# Side-chain changes in a minibinder against ribosomal RNA large subunit methyltransferase H

The target is ribosomal RNA large subunit methyltransferase H, a bacterial enzyme that methylates 23S rRNA.

Target sequence: MEITIVAVGKIKERYLKEGIAEYLKRLSPYARLAVIEVDDENAPENLSPAEAEKVVKKEGERILAKITPSSFVIALDLKGKNLSSEEFAHFISEKNLYGQSKLTFIIGGSLGLSREVLERADFKLSFGRMTYPHQLMRLILLEQIYRAFKIIRGEPYHK

The site spans two target helices, one bearing Y15, L16, G19, E22 and Y23, the other L136, L139, I140, E143 and R147. Adjoining loops contribute E13, M130, Y132 and P133. The 85-residue binder faces this surface mainly through its third and fourth helices.

Starting binder sequence: MSPLAKFVAEYHGGYSEEVEKLVEEMSEEIEALAEEIDDDDEDEALFEAAVRYYAELMKEGRASPVSRLVLVYYYLRYEARKAAR

Predicted structure:
């Protein structure tokens, strides 16, 4: 199974990069993982709705350019379906079983995802009502994927 | 309640005395780790410690929704202080 994470923005903090790298290393026995960063748009604090839409649209174009057409696309979105750890593990297992072996997860910037990205998505996933800072979503998503593989293999990952 | 506990209570639907104890234990571990980090910026040291602590919980299979909220709290605190400079 191949899993690509397309995320908006750079991680600046060394210790965040190290945390992400640790999870990528721990996930390597389970799947081929790659993280692709696309540039964010510099946005002033006082964005009008029209300015915010323009930022989101430009970021969306960069995201779409990184998506392999044949991949199953999962957008992380507050309005997406909230899955338990068991449900998420089953979702991943089912995609692999039925020949959908290329998954692409999309993490937007601070202003969210464009309409075009959401329309491309085959599934919208939520981690509950909390809006996690986009800078942390890579780490949190990798933890959830790792937990899912532990469940799929019946290996210990308590709670 | 501490600011951390208030943050977790706002976003964790099952906040209880058990969750509050867990939050206190996590903050104590994070503060201890932060003291070992050679960084004059207290808020960044706490955030780095929170990231390291979260990674350790993951290695041990103990990461939880509460630990994610604690990590988010220290990130937001760090970002707020950085923006204020």
């Amino acid at each position: 199974m191949e899993i690509t994470i397309v995320a908006v923005g750079k991680i600046k903090e060394r210790y965040l990069k190290e945390g992400i790298a640790e999870y990528l290393k721990r996930l390597s026995p389970y799947a081929r993982l790659a993280v692709i960063e696309v540039d964010d748009e510099n946005a002033p604090e006082n964005l009008s709705p029209a300015e915010a839409e323009k930022v989101v649209k430009k970021e969306g174009e960069r995201i779409l350019a990184k998506i392999t057409p044949s991949s199953f696309v999962i957008a992380l979105d507050l309005k997406g379906k909230n899955l338990s750890s068991e449900e998420f593990a089953h979702f991943i297992s089912e995609k692999n079983l039925y020949g959908q072996s290329k998954l692409t997860f999309i993490i937007g910037g601070s202003l969210g995802l464009s309409r075009e990205v959401l329309e491309r998505a085959d599934f919208k996933l939520s981690f509950g009502r909390m809006t996690y800072p986009h800078q942390l979503m890579r780490l949190i998503l990798l933890e959830q994927i790792y937990r899912a593989f532990k469940i799929i293999r019946g290996e210990p990952y308590h709670k | 309640m501490s600011p951390l506990a208030k943050f977790v209570a706002e976003y964790h639907g099952g906040y209880s005395e058990e969750v509050e104890k867990l939050v206190e234990e996590m903050s104590e571990e994070i503060e201890a780790l932060a003291e070992e980090i050679d960084d004059d910026d207290e808020d960044e040291a706490l955030f780095e410690a929170a990231v390291r602590y979260y990674a350790e919980l993951m290695k041990e299979g103990r990461a939880s929704p509460v630990s994610r909220l604690v990590l988010v709290y220290y990130y937001l605190r760090y970002e707020a202080r950085k923006a204020a400079r």

All structures and binding effects described here are computed predictions, not measurements. Each mutant is made from, and compared with, the parent sequence, meaning the best design up to that point.

## Helix 3 and its neighbors

The E48→F + A55→I substitution reduces predicted affinity for the target. On binder helix 3, F48 keeps the contact with target Y15 and adds E13, while I55 lies against target G19, E22 and Y23, where alanine only grazes Y23. However, binder E44 and F47 both lose contact with target Y15, which may outweigh the added packing.

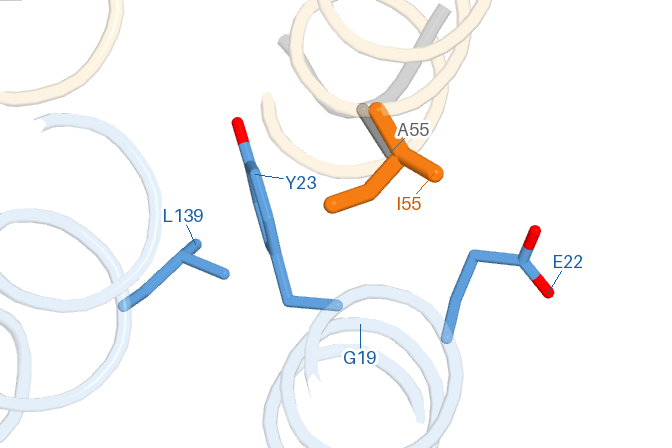
A55→I is shown with target G19, E22, Y23 and L139, with the old side chain in gray, the new one in orange and target residues in blue. Each close-up shows one of several predicted models, with close polar atoms joined by dashes; the description keeps to bonds found in a majority of the models.

Consider Y54→D + L76→V + E79→I. Relative to the parent sequence, predicted affinity is sharply lowered, and no reliable binding pose emerges. In the parent, binder Y54 rests on target L139, L76 skims target P133, and E79 lies near the like-charged target E13. Placing aspartate beside a leucine is plausibly costly, although the changes cannot be separated.

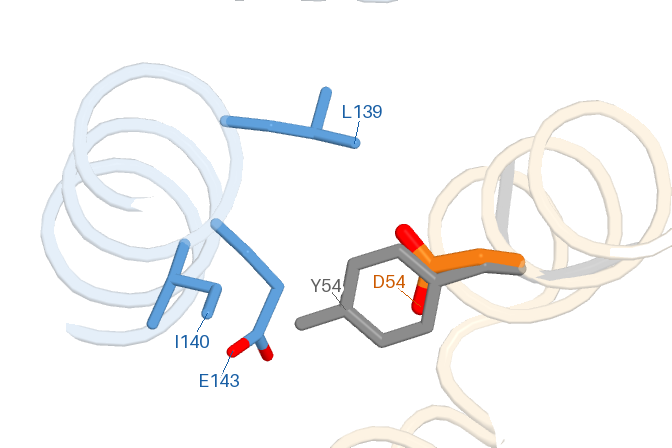
Y54→D is overlaid on the parent's pose, with target L139, I140 and E143.

With Y11→E + F47→W in place, the binder is expected to bind much more weakly. It cannot be placed with confidence, so only the old contacts are available: binder Y11 against target M130, and F47 among target Y15, L16 and L136. Tryptophan may be too bulky for that space, or glutamate may suit the methionine poorly.

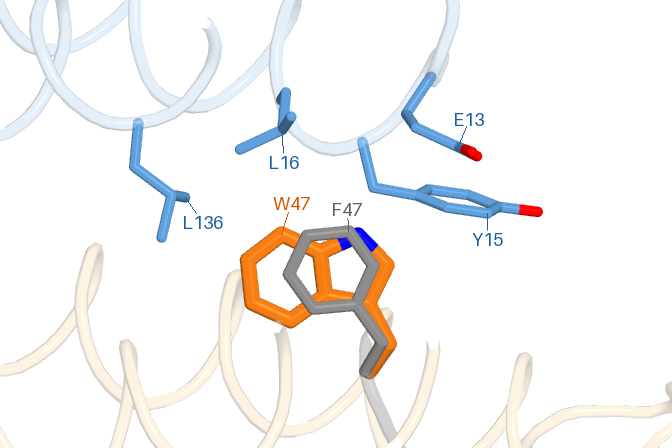
F47→W is shown with target E13, Y15, L16 and L136.

F47→I, applied alone, yields a looser binder in the prediction. Isoleucine retains target Y15 but loses L16 and L136. Binder E44 also parts from target Y15, and binder Y54 from target L139. The shorter, branched side chain appears unable to bridge the two target helices as the phenyl ring does.

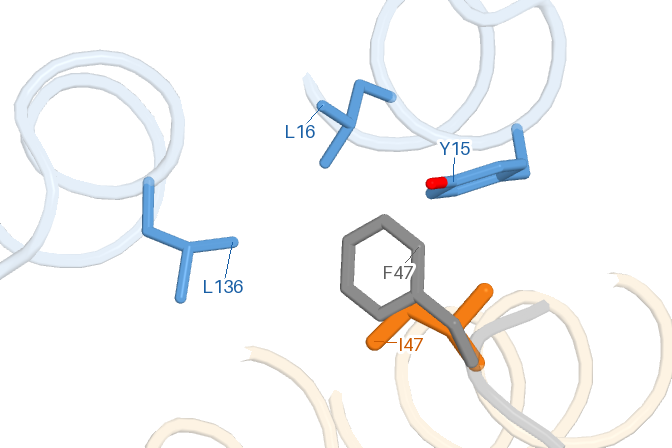
F47→I is shown with target Y15, L16 and L136.

## The paired faces of helices 3 and 4

The R68→H substitution reduces modelled affinity. On binder helix 4, histidine keeps arginine's contact with target I140 and adds a hydrogen bond to E143, while binder K59 loses contact with target R26. These contacts do not clearly explain the decline.

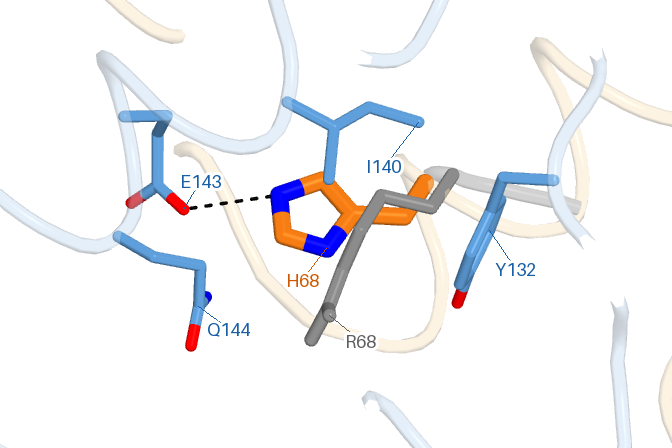
R68→H is shown with target Y132, I140, E143 and Q144.

Consider A55→L + Y75→F. Predicted affinity is raised, and this mutant becomes the parent sequence. Binder L55 covers target G19 and Y23, plausibly filling the space that glycine leaves on the helix surface. Binder F75, lacking the hydroxyl, keeps target P133 and L136 and adds Q135. Binder R68 also gains a salt bridge to target E143. Either change, or both, could account for the benefit.

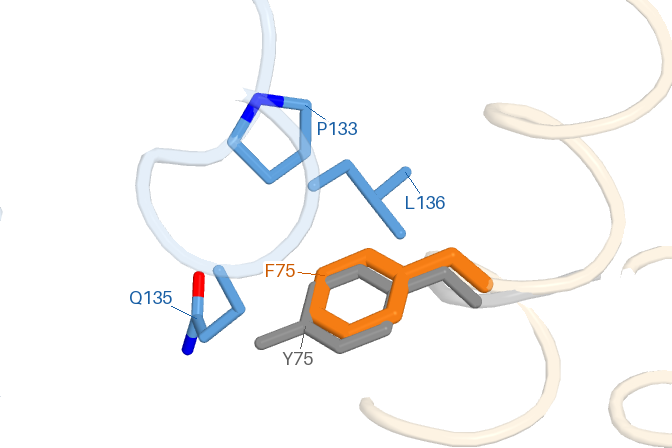
Y75→F is shown with target P133, Q135 and L136.

With F47→Y + L71→H in place, predicted binding is far weaker, and no dependable complex is obtained. In the parent, binder F47 sits among target Y15, L16 and L136, and L71 lightly touches target L136 and L139. Both changes bring polar groups toward this hydrophobic patch, where they may shed water without finding hydrogen-bond partners.

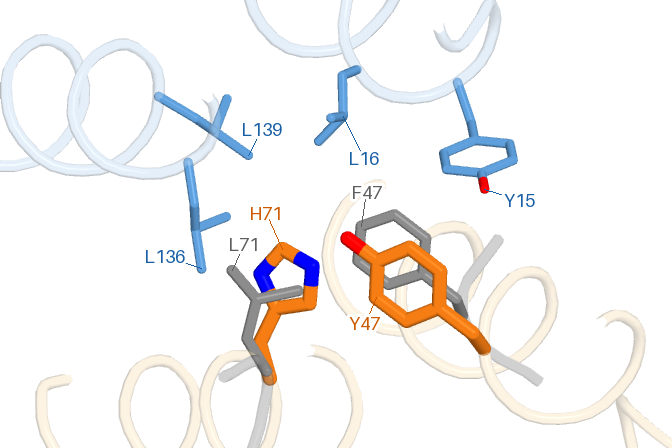
F47→Y + L71→H is shown with target Y15, L16, L136 and L139.

Y54→H yields a binder predicted to be about equivalent to the parent sequence, which is retained. Tyrosine's packing against target L139 and E143 gives way to a hydrogen bond with E143. Binder A63 also stops packing against target E143, as does binder Y78 against target E13. The new polar contact may roughly offset these losses.

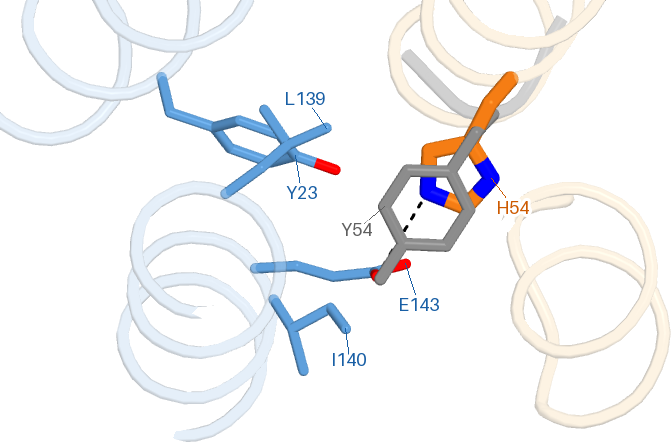
Y54→H is shown with target Y23, L139, I140 and E143.

The F7→I + R68→F substitution greatly reduces predicted affinity. Binder I7 loses phenylalanine's marginal contact with target M130. Binder F68 lies against target I140 and E143, but lacks arginine's contact with Y132 and its salt bridge to E143. The pose shifts, separating binder F47 from target L136 and bringing binder E44 near the like-charged target E13, so the cost may be spread across the interface.

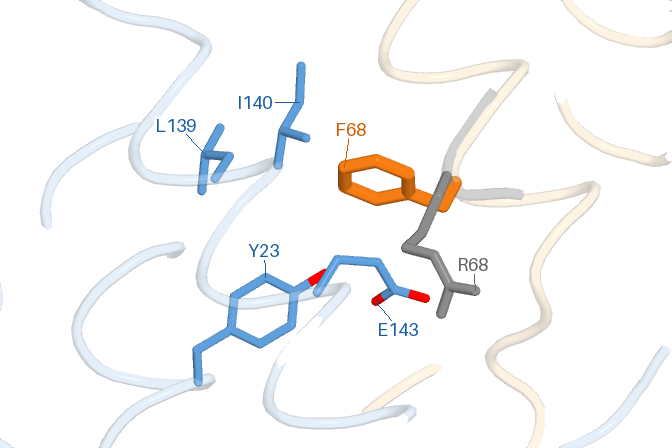
R68→F is shown with target Y23, L139, I140 and E143, with the parent binder overlaid on the new pose.

## The connecting loop and the surrounding helices

Consider Y11→N + L33→I + A63→V. Computed affinity is raised, and all three changes pass into the parent sequence. In the loop between binder helices 3 and 4, V63 keeps alanine's packing against target E143 and its backbone hydrogen bond to R147. Binder N11 still meets target M130, and position 33 has no persistent target contact before or after. Binder R68 ceases to pack against target I140, and binder Y78 against target E13. Valine may fill its space better, but the contacts do not establish the source of the gain.

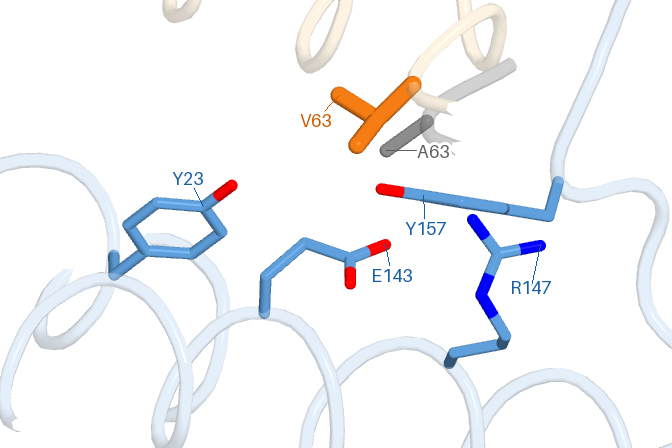
A63→V is shown with target Y23, E143, R147 and Y157.

With Y54→R + L55→M + L71→F in place, the binder is expected to bind far less well, and its position becomes uncertain. In the parent, binder Y54 and L55 together cover target G19, Y23 and L139, with binder L71 at the edge of target L136 and L139. Added charge at 54 or bulk at 71 could disrupt this largely nonpolar cluster.

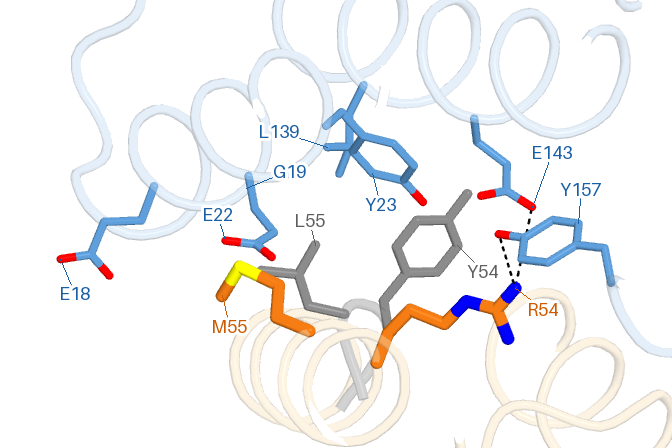
Y54→R + L55→M is shown with target E18, G19, E22, Y23, L139, E143 and Y157.

E35→D + E48→F + L55→I yields a much looser binder in the model. Binder position 35 makes no lasting target contact in either form. F48 gives up glutamate's salt bridge to target R14 and lies against target E13 and Y15, while I55 adds target E22. Binder F47 loses target Y15 and L16, and binder E44 loses its hydrogen bond to Y15. The earlier mutant carrying F48 and I55 shows a similar disturbance, suggesting that a ring at 48 competes with its neighbors, although neither change is tested alone.

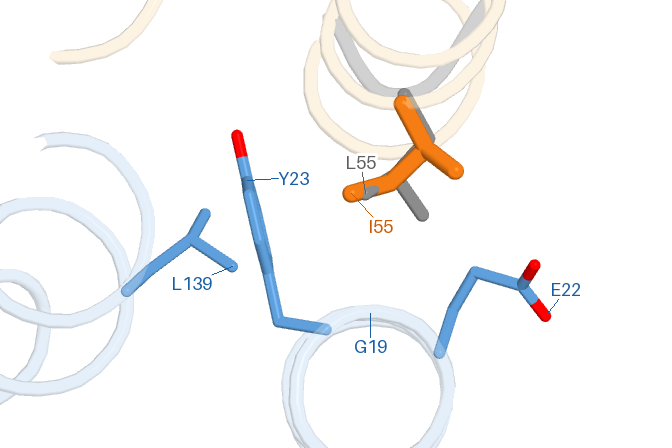
L55→I is shown with target G19, E22, Y23 and L139.

The F47→L substitution reduces predicted affinity. Like isoleucine, leucine holds target Y15 but reaches neither L16 nor L136. Binder L76 gains contact with target P133, while binder Y78 loses its hydrogen bond to target E13. Hydrophobicity alone seems insufficient at 47, where the reach and flat shape of phenylalanine probably matter.

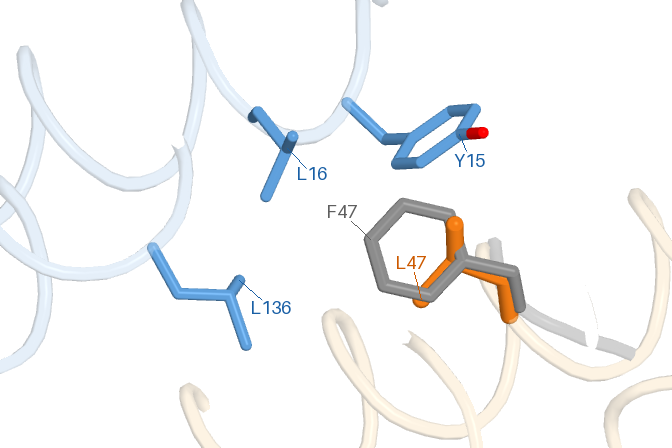
F47→L is shown with target Y15, L16 and L136.

Consider R68→H on the present parent sequence. Predicted affinity is raised, and the change is carried forward. Here arginine forms a salt bridge with target E143, but sits near the positively charged target R147 and no longer packs against I140. Histidine, shorter and mostly neutral, gives up the salt bridge, restores the I140 contact and presumably relieves the repulsion. In the starting design, arginine already touches I140 and shows no such approach to R147, which may explain why the same change is unfavorable there.

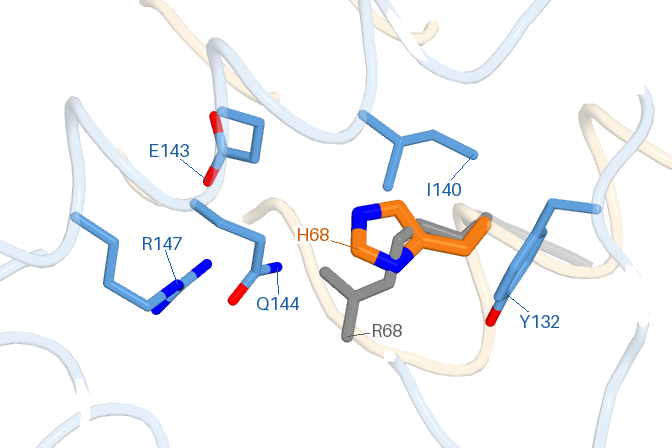
R68→H is shown with target Y132, I140, E143, Q144 and R147.

With R62→E + V63→A + E79→K in place, modelled binding is much weaker. Salt bridges nevertheless form between binder E62 and target K159, binder R52 and target E18, and binder K79 and target E13, the last replacing a like-charge pairing. Binder A63 keeps valine's contacts with target E143 and R147. The contacts leave the loss unexplained, although exposed salt bridges often contribute little because water competes for their charges.

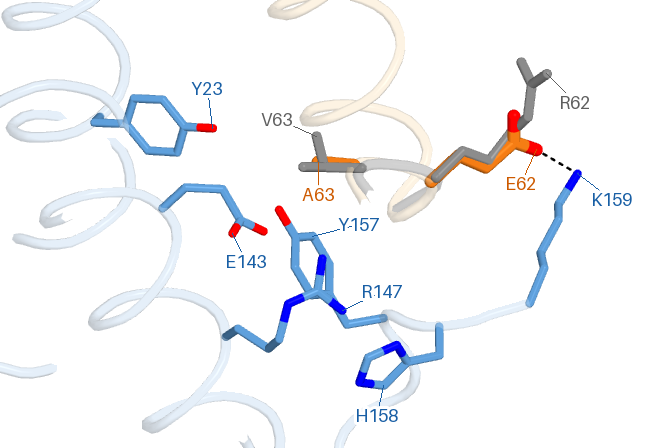
V63→A + R62→E is shown with target Y23, E143, R147, Y157, H158 and K159.

M26→F + F47→L + V63→A yields a binder predicted to be far looser. Binder position 26 has no stable target contact with either side chain. L47 again reaches only target Y15, and A63 keeps its backbone hydrogen bond to target R147 but loses E143. Binder L55 also leaves target Y23, and binder L69 leaves target M130. The decline exceeds that of F47→L alone, hinting at a cost from the other changes, though the parent sequences differ.

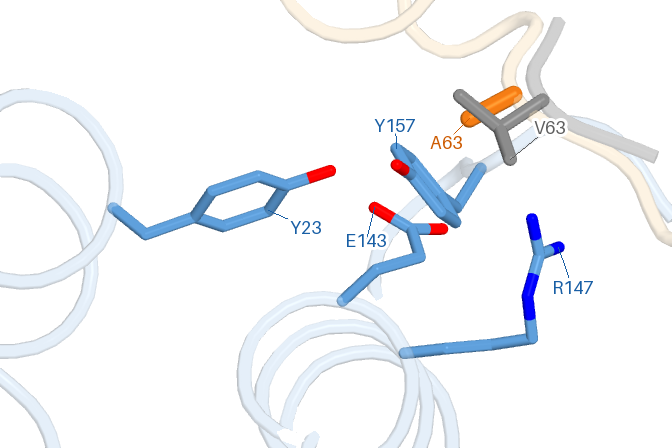
V63→A is shown with target Y23, E143, R147 and Y157.

The L55→Q substitution greatly reduces computed affinity. Whereas leucine sits against target G19 and Y23, glutamine only brushes E18 and G19, and binder K59 loses contact with target E22. This isolated change suggests that the surface over the target's glycine is better covered by a nonpolar side chain than by an amide.

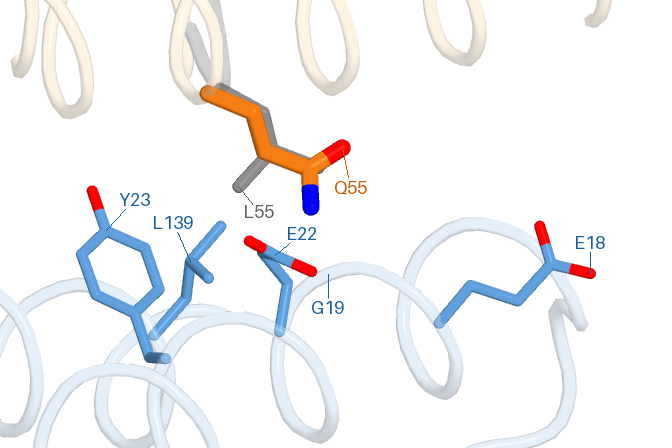
L55→Q is shown with target E18, G19, E22, Y23 and L139.

## The interface as a whole

The best design carries Y11→N + L33→I + A55→L + A63→V + R68→H + Y75→F. It is predicted to bind far better than the starting design, and its interface is modelled with confidence.

Final binder sequence: MSPLAKFVAENHGGYSEEVEKLVEEMSEEIEAIAEEIDDDDEDEALFEAAVRYYLELMKEGRVSPVSHLVLVYYFLRYEARKAAR

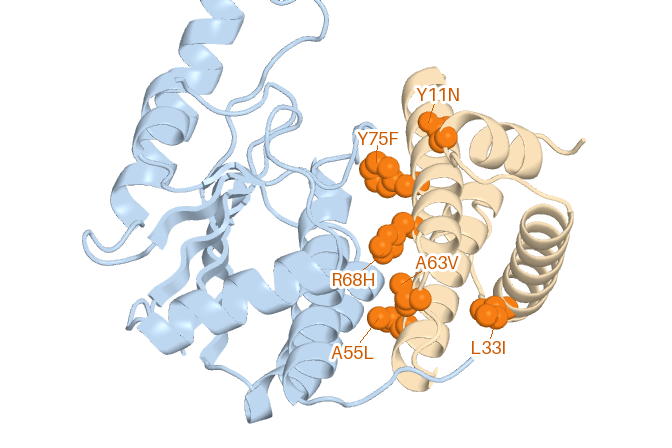
The final complex is shown with the target in pale blue, the binder in pale orange and the side chains that differ from the start as orange spheres.

The predictions favor a closely fitted, largely nonpolar surface across both target helices. The clearest preferences are phenylalanine at binder position 47, bridging target Y15, L16 and L136, and leucine at 55, covering target G19 and Y23. At binder position 54, tyrosine and histidine serve about equally. Histidine at 68, against target I140, is favored in the background where arginine would lose that contact and approach target R147.

Binder V63, beside target E143 and R147, and F75, against target P133, Q135 and L136, belong to favorable combinations, but their separate contributions are unresolved. Binder V51 and V72 complete the nonpolar face, and E44 and Y78 hydrogen-bond to target Y15 and E13, respectively, although none of these four is varied.

The predictions disfavor leucine or isoleucine at binder position 47 and glutamine at 55. On the less direct evidence of combined changes, they also argue against a larger or more polar ring at 47, a charged residue at 54, phenylalanine at 48 paired with isoleucine at 55, and reliance on added peripheral salt bridges to improve binding.